# Designing a minibinder against a methyltransferase dimerisation domain

The binder covers a mostly helical surface, where aromatic and aliphatic side chains lie beside arginines and asparagines. This surface belongs to the plant O-methyltransferase dimerisation domain-containing protein of Bacteroidales bacterium Barb6XT.

The target sequence, possibly a single domain of that protein: MFTEYWKYLTVNAACRLGLFDALKIPMTAKELGGQLNLNERNLTILLKALCSIDFLKYDDSKFSLNEKSTLLTENNPESLKYACMNWAGEH

The starting binder, 93 residues long: MSDTEVVREALKIVREGLKNGDPERGVREALKVMEENMDAEPEMAVFVAIGLEALKTLSEMKREGASPEEQREAVKVYADKLEALLKEFEAAN

Co-folded model of the target and the binder:
Amino acid sequence: MFTEYWKYLTVNAACRLGLFDALKIPMTAKELGGQLNLNERNLTILLKALCSIDFLKYDDSKFSLNEKSTLLTENNPESLKYACMNWAGEH
Amino acid sequence: MSDTEVVREALKIVREGLKNGDPERGVREALKVMEENMDAEPEMAVFVAIGLEALKTLSEMKREGASPEEQREAVKVYADKLEALLKEFEAAN
């Protein structure tokens, strides 16, 4: 239960924060925090966890989307963003 | 302090904010304690993640004119989530 649930909740929180939609281009934690109005250090903890579970890429101090997180953006025709958010809301 | 102890302290801080009528400050202080003291394993990031979501929810509620009681109730939901996740973590480990 917890070994997968924390991953799901972490990804769901990122969706609700608009994190994936903000990553239209690769961004540093500082840039992303400024855009989302989030504390940079807390956001860095979240960003590193998302990298560790293969939902973001990290290169040259910048975070960017991968194939999985691209599916969690609102403007993607195949978006799963709202399905992800609704499933967490039922739990 | 272990990560579990850090989260437990954060939970105490949130519940104190509820009692003292300053729930948003309680959430912000809890996030600061976690930021400063957690040697973050990836799974422990979930506790930070739901805290950030709670602050975003509170910001939206304030913009929509939510009452202090409605805001307090939202933070209580967050505190209950934090406690439930901590218990799940402790049971699994």
């Amino acid at each position: 239960m917890f070994t997968e649930y924390w991953k799901y909740l972490t990804v769901n929180a990122a969706c609700r924060l608009g994190l994936f939609d903000a990553l239209k281009i690769p961004m540093t934690a500082k840039e992303l925090g400024g855009q989302l109005n989030l504390n940079e250090r807390n956001l860095t903890i979240l960003l590193k966890a998302l990298c560790s579970i293969d939902f973001l890429k990290y290169d040259d101090s910048k975070f960017s989307l991968n194939e999985k997180s691209t599916l969690l953006t609102e403007n993607n025709p195949e978006s799963l963003k709202y399905a992800c958010m609704n499933w967490a809301g039922e739990h | 302090m272990s990560d579990t102890e850090v989260v437990r302290e954060a939970l105490k801080i949130v519940r104190e904010g509820l009692k003292n009528g300053d729930p948003e400050r309680g959430v912000r202080e809890a996030l600061k304690v976690m930021e400063e003291n957690m040697d973050a394993e990836p799974e422990m990031a979930v506790f930070v993640a739901i805290g950030l979501e709670a602050l975003k929810t509170l910001s939206e509620m304030k913009r929509e004119g939510a009452s202090p009681e409605e805001q307090r109730e939202a933070v209580k939901v967050y505190a209950d989530k934090l406690e439930a996740l901590l218990k799940e973590f402790e049971a699994a480990n």

Every structure here, like every gain, loss or tie, is a computational estimate rather than a measurement.

Target residues are always marked as such, and all others are the binder's. On binder helix 3, Pro42, Glu43 and Val46 meet target Trp6, while Val48 meets target Asn42 and Ile45. Further along, Leu52 rests against target Leu17, Leu38 and Asn42, and Glu53 pairs with target Arg16. Helix 2 brings Glu35 to target Arg41, and helix 4 brings Leu85 and Phe89 to target Leu9 and Phe2, respectively. Each variant is made from the best design so far, the incumbent, and its mutations are kept only if it improves on it.

## Helix 3 and its neighbours

A variant with arginine in place of Ala40, alanine in place of Pro42 and histidine in place of Leu85 is predicted to have lower affinity than the incumbent. Ala42 loses the proline's packing against target Trp6, and the backbone hydrogen bond between Leu31 and target Asn42 disappears. Positions 40 and 85 keep their contacts, so the missing proline ring is a plausible cause.

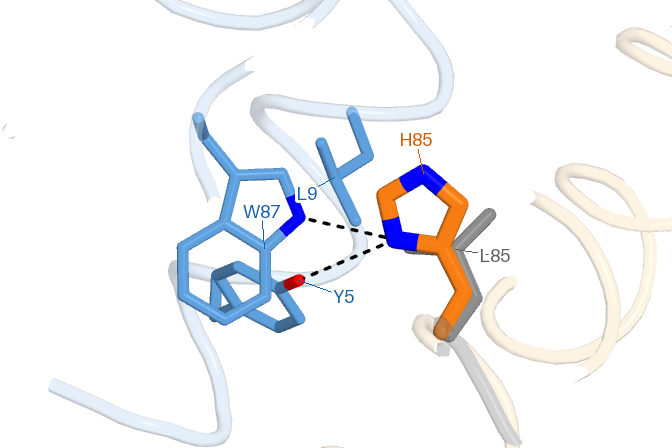
Histidine in place of Leu85 near target Tyr5, Leu9 and Trp87, with the old binder laid onto the new pose, the old side chain gray, the new one orange and target residues blue. Throughout, dashed lines are the polar contacts of just the one model drawn; the description keeps to bonds found in a majority of the models.

With isoleucine in place of Glu43 and histidine in place of Leu52, the binder is predicted to hold the target far more loosely. No reliable pose emerges. Glu43 had met target Trp6, and Leu52 had touched two target leucines, which may be poor company for a polar ring.

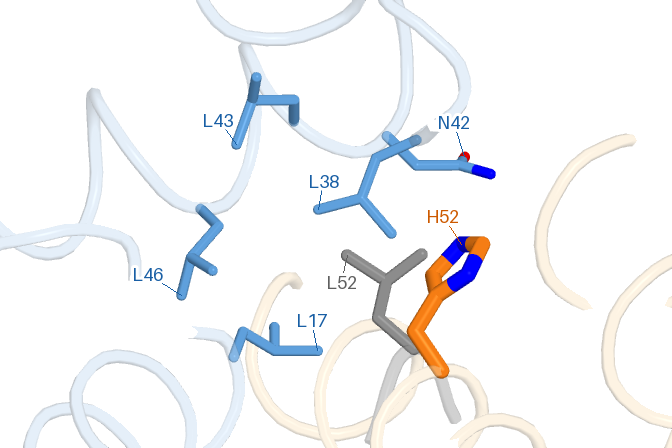
Histidine in place of Leu52, with target Leu17, Leu38 and Asn42.

Glutamate in place of Lys56 and alanine in place of Leu85 are expected to leave the complex about as stable. Glu56 still meets target Leu17. Ala85 falls short of target Leu9, while Glu88 gains target Phe2. The Leu31 hydrogen bond goes again, so it seems dispensable.

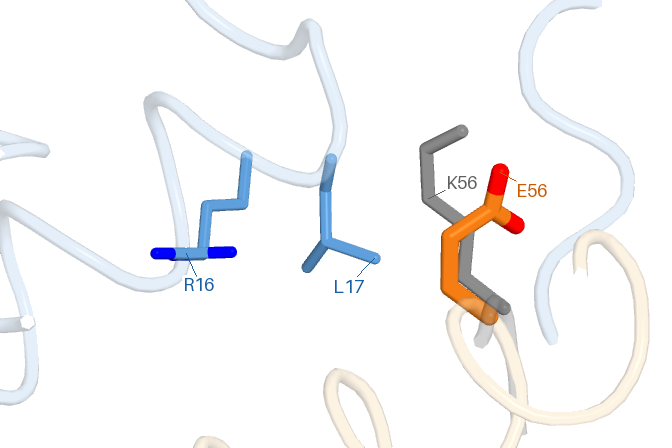
Glutamate in place of Lys56, with target Arg16 and Leu17.

Introduced into the incumbent, aspartate in place of Glu43 and alanine in place of Leu52 produce a large predicted loss in binding. Asp43 retains target Trp6, but Ala52 gives up target Leu38 and Asn42, and Glu35 loses its salt bridge. Alanine is probably too small for the space leucine fills.

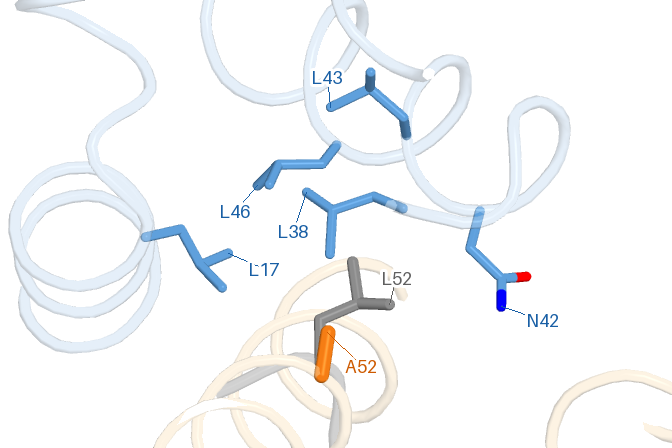
Alanine in place of Leu52, with target Leu17, Leu38 and Asn42.

Here histidine in place of Ala49 and tyrosine in place of Lys56 sharply lower computed binding. The binder cannot be placed with confidence. Ala49 had just grazed target Ala13 and Leu46, so a ring may not fit there, though a bulky tyrosine beside target Leu17 could also contribute.

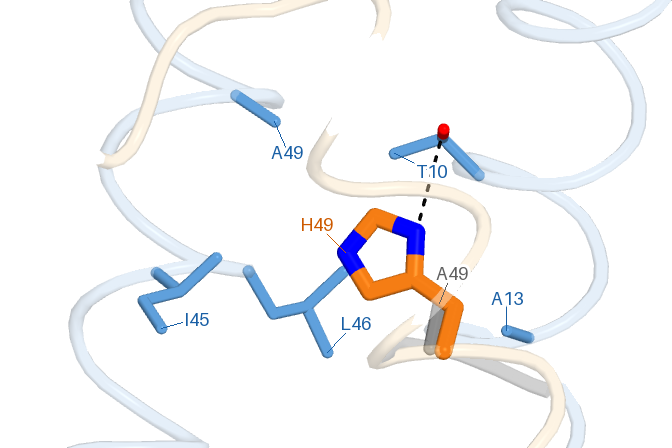
Histidine in place of binder Ala49, with target Thr10, Ala13 and Leu46.

Given isoleucine in place of Glu35 and asparagine in place of both Val48 and Leu52, the variant is expected to fall far short of the incumbent. Its pose is uncertain. The mutations remove the charge facing target Arg41 and make two packing side chains polar, and burying amides without hydrogen-bond partners is likely to be costly.

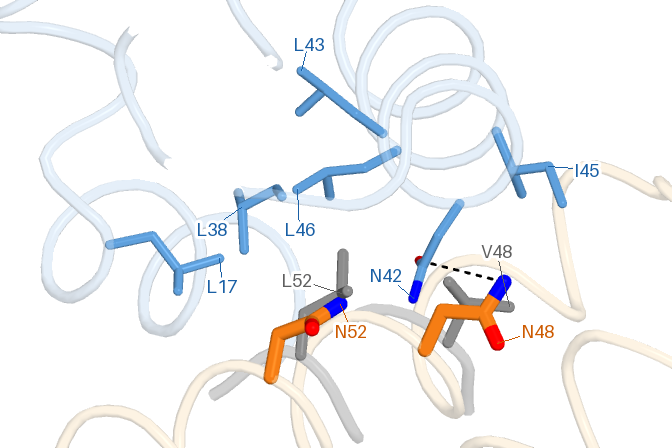
Asparagine in place of both Val48 and Leu52, with target Leu17, Asn42 and Ile45.

## The flanks of helix 3

Glutamate in place of Ser59, arginine in place of Lys76 and phenylalanine in place of Ala84 are predicted to enhance affinity, and all three are carried forward. None of the old residues made steady contact. Now Phe84, on helix 4, lies against target Tyr5, Glu59 brushes target Asn37, and Arg76 stays clear. Glu53 gains target Ala13, while the Leu31 hydrogen bond and Glu35 salt bridge are lost. The aromatic pairing may explain the gain, but it is not tested alone.

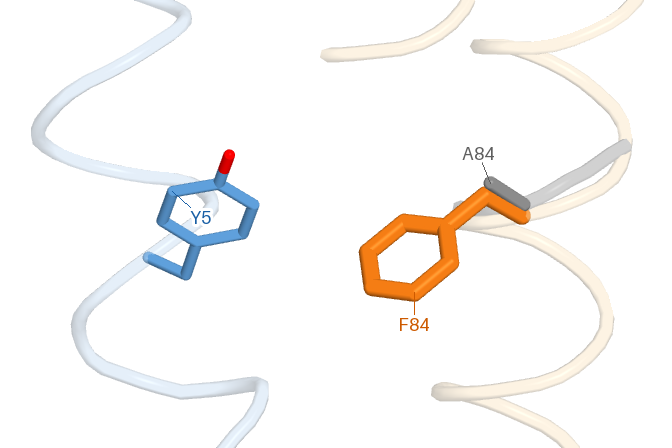
Phenylalanine in place of Ala84, with target Tyr5.

With phenylalanine in place of Glu35, asparagine in place of Ala40 and aspartate in place of Glu59, modelled binding is much looser. Phe35 keeps target Arg41 and adds target Ile45, while the other two positions lose only faint contacts. The contacts do not readily explain so large a drop, though position 35 may prefer a polar group.

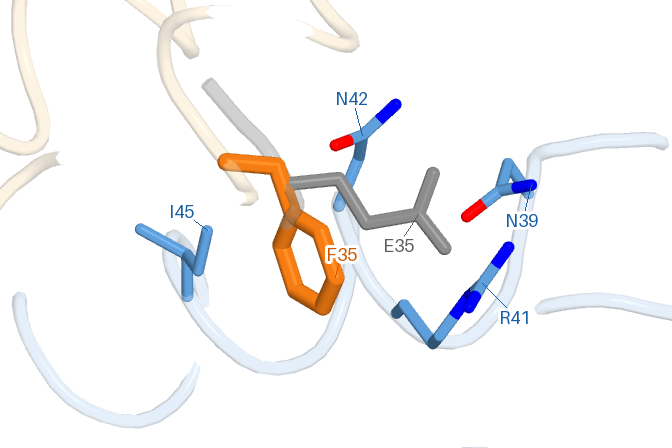
Phenylalanine in place of Glu35, with target Arg41, Asn42 and Ile45.

Arginine in place of Lys12, serine in place of Ala40 and lysine in place of Arg76 are expected to weaken the complex. Positions 12 and 76 have no steady contact before or after, and the loop residue at 40 loses only a light touch on target Ile45. The cause is unclear.

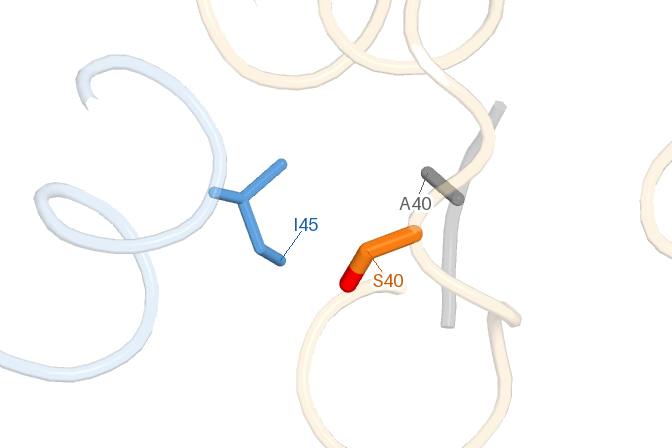
Serine in place of Ala40, with target Ile45.

## Around the target's arginines

Introducing glutamate in place of Val48, arginine in place of Leu52 and aspartate in place of Glu53 produces a steep loss in predicted binding. No dependable pose results. Charges probably sit badly where valine and leucine had met target Ile45 and Leu17, and the shorter aspartate may struggle to reach target Arg16.

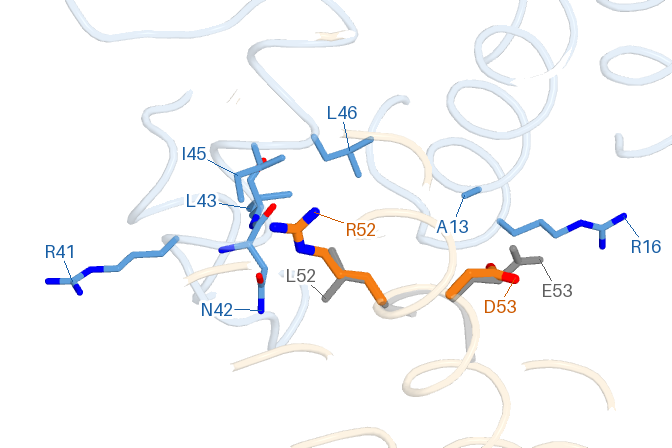
Arginine in place of Leu52 and aspartate in place of Glu53, laid onto the earlier design's pose, with target Ala13, Arg16 and Asn42.

Here lysine in place of Glu35 and leucine in place of Val48 greatly lower computed binding. Again the placement is unresolved. Lysine could repel target Arg41, and leucine, although hydrophobic, could crowd target Asn42 and Ile45.

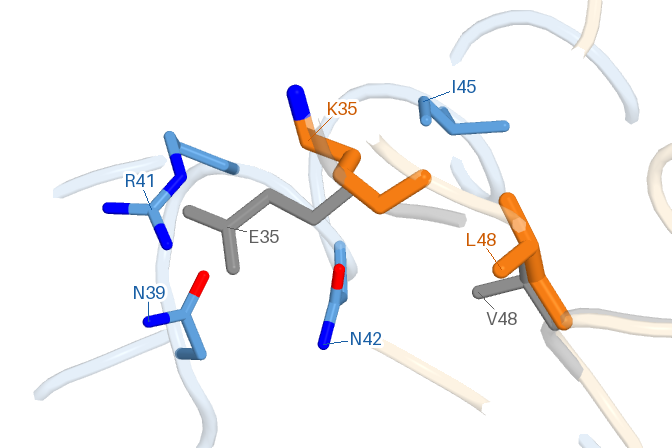
Lysine in place of Glu35 and leucine in place of Val48, with target Arg41, Asn42 and Ile45.

Given lysine in place of Glu35, aspartate in place of Pro42 and valine in place of Ala54, the variant is expected to trail far behind the incumbent. This time the model shows Lys35 close to the like charge of target Arg41. Asp42 keeps target Trp6 but trades packing against target Ala49 and Ser52 for a hydrogen bond to that serine. Val54 makes no steady contact, and Ala45 loses target Ile45. Repulsion and poorer packing may both matter.

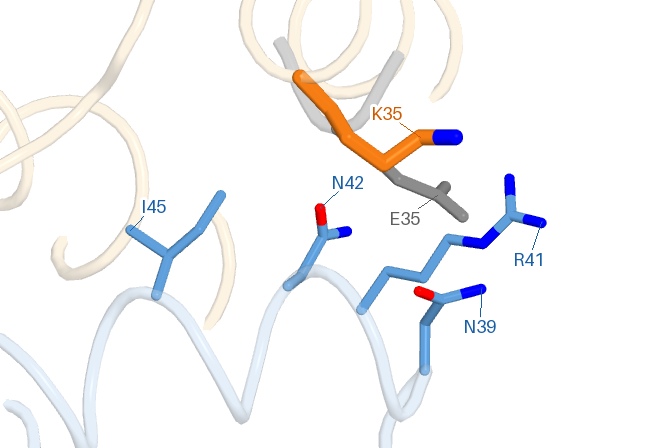
Lysine in place of Glu35, with target Asn39, Arg41 and Asn42.

Glutamine in place of both Glu35 and Leu85, with aspartate in place of Glu88, is predicted to roughly preserve affinity. Gln35 leaves target Arg41 to hydrogen-bond with target Asn42, suggesting that a neutral polar group can serve here. Gln85 keeps target Leu9 but loses target Phe2 and Tyr5. Positions 43, 88 and 89 also leave target Phe2, while Ala49 gains target Thr10, so gains and losses may cancel.

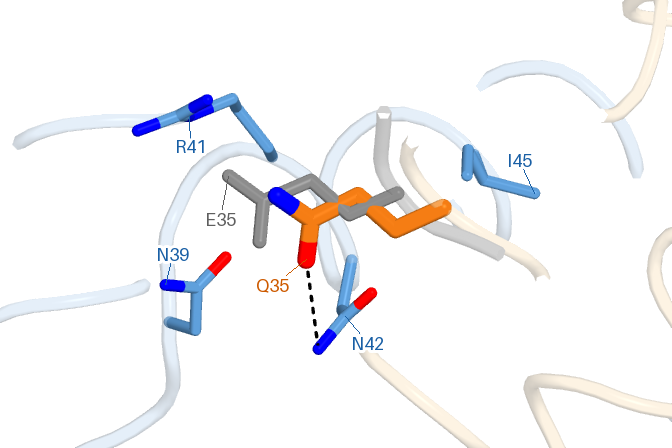
Glutamine in place of Glu35, with target Arg41 and Asn42.

## The loop between helices 2 and 3

With tyrosine in place of Met38 and serine in place of Asp39, the binder is predicted to bind more tightly and becomes the incumbent. Methionine only skimmed target Ile45, whereas tyrosine packs against it, and Glu35 regains its salt bridge to target Arg41. The broad ring may cover the isoleucine better, although Ser39, with no steady contact, could help by shaping the loop.

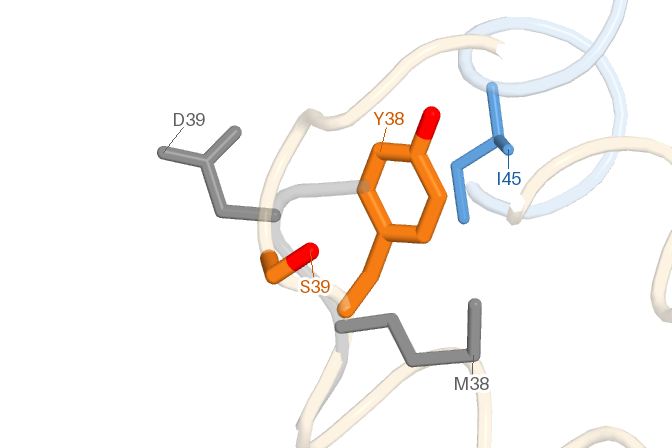
Tyrosine in place of Met38 and serine in place of Asp39, with target Ile45.

Glycine in place of Ala40 and glutamine in place of Glu43 are expected to strengthen the complex, and both are kept. Gln43 meets target Phe2 and Trp6 as glutamate did, Gly40 stays off the target, and Phe47 newly reaches target Phe2. An uncharged amide may suit these aromatic neighbours better, or glycine may let the loop relax.

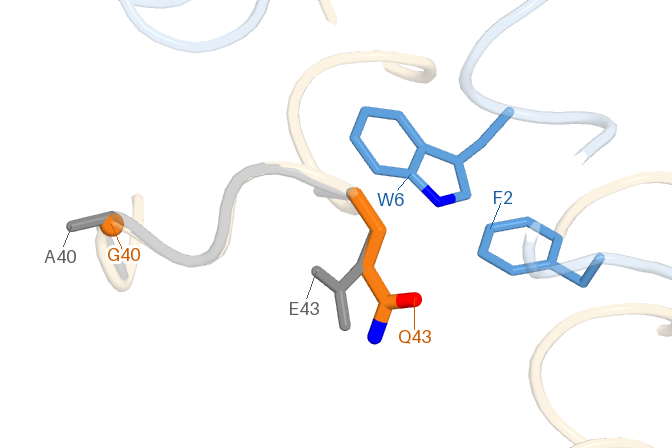
Glycine in place of Ala40 and glutamine in place of Glu43, with target Phe2 and Trp6.

## The middle of helix 3

Introduced into the incumbent, tyrosine in place of Phe47 and leucine in place of Gly51 produce little net change in predicted binding and are not kept. Neither new residue contacts the target steadily. Positions 43, 47 and 89 lose target Phe2, and Ala45 loses target Ile45, which suggests that these contacts are not essential.

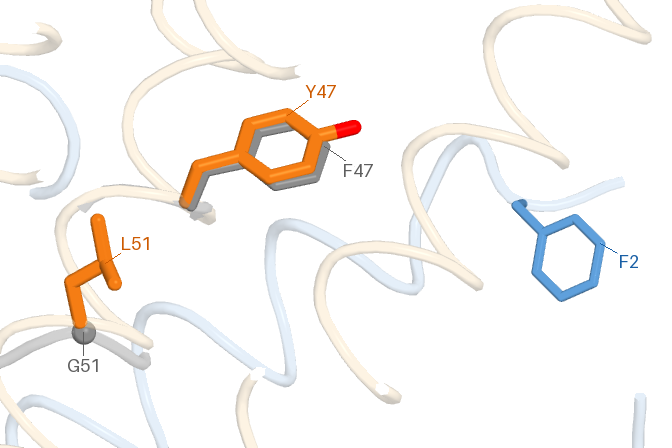
Tyrosine in place of Phe47 and leucine in place of Gly51, with target Phe2.

Here glutamate in place of Asp22 and valine in place of Ile50 keep computed binding about steady. Position 22 lies in a loop off the interface, and valine gives up only a glancing contact with target Ala13. Such conservative mutations probably disturb little.

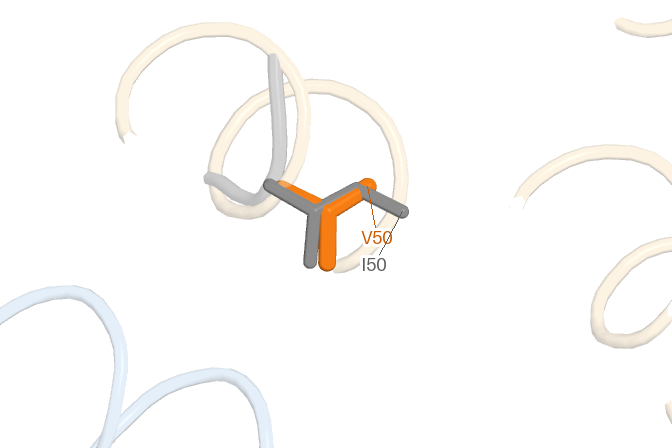
Valine in place of Ile50, with no target residue near enough to draw.

Given asparagine in place of Leu52 and isoleucine in place of Leu85, the variant is expected to bind far less well than the incumbent. Ile85 keeps target Leu9, while Asn52 keeps target Leu17 but loses target Asn42. Phe89 gains target Trp6, but Gln43 and Phe47 leave target Phe2, and Lys56 leaves target Arg16. Since position 85 has tolerated more drastic changes, losing Leu52 is the likelier cause.

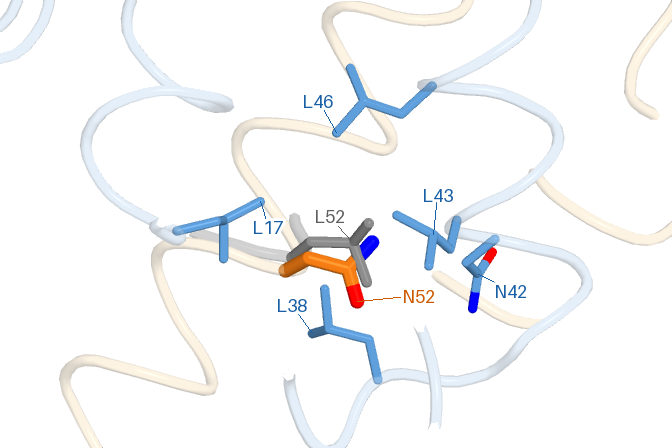
Asparagine in place of Leu52, with target Leu17, Leu38 and Asn42.

## The interface as a whole

The best design carries Tyr38, Ser39, Gly40, Gln43, Glu59, Arg76 and Phe84. It is predicted to bind far better than the start, with a confidently modelled interface.

Its sequence: MSDTEVVREALKIVREGLKNGDPERGVREALKVMEENYSGEPQMAVFVAIGLEALKTLEEMKREGASPEEQREAVRVYADKLEFLLKEFEAAN

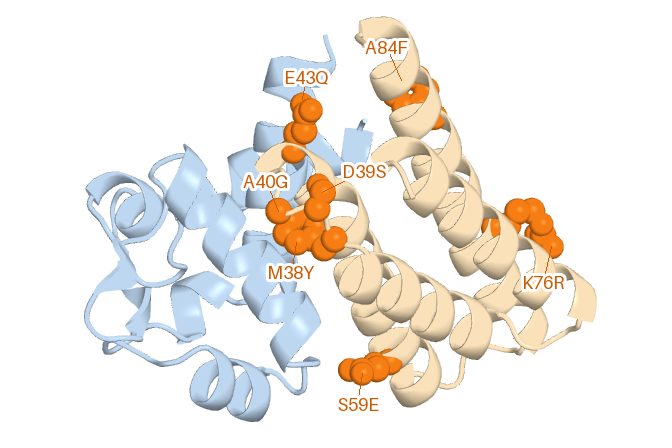
The final complex, with the target pale blue, the binder pale orange and side chains that differ from the start as orange spheres.

The predictions favor an interface carried by helix 3, with Pro42 against target Trp6, Val48 against target Asn42 and Ile45, and Leu52 against target Leu17 and Asn42. The case is strongest for leucine at 52, since every variant with a smaller, polar or charged replacement fares far worse, though each has other mutations too. The best design also keeps a small Ala49, a hydrophobic Val46 and an acidic Glu53 beside target Arg16, on thinner evidence or, for Val46, no test.

Around this core, they favor glutamate or glutamine at 35, facing target Arg41 and Asn42. Predicted gains accompany an aromatic residue at 38, glycine at 40 with glutamine at 43, and phenylalanine at 84, although its contact with target Tyr5 is not among the final ones. Positions 56 and 85 appear forgiving. The changes to avoid are a positive or hydrophobic side chain at 35, loss of the proline at 42, extra bulk at 48 or 49, and polar or charged groups at 48 and 52.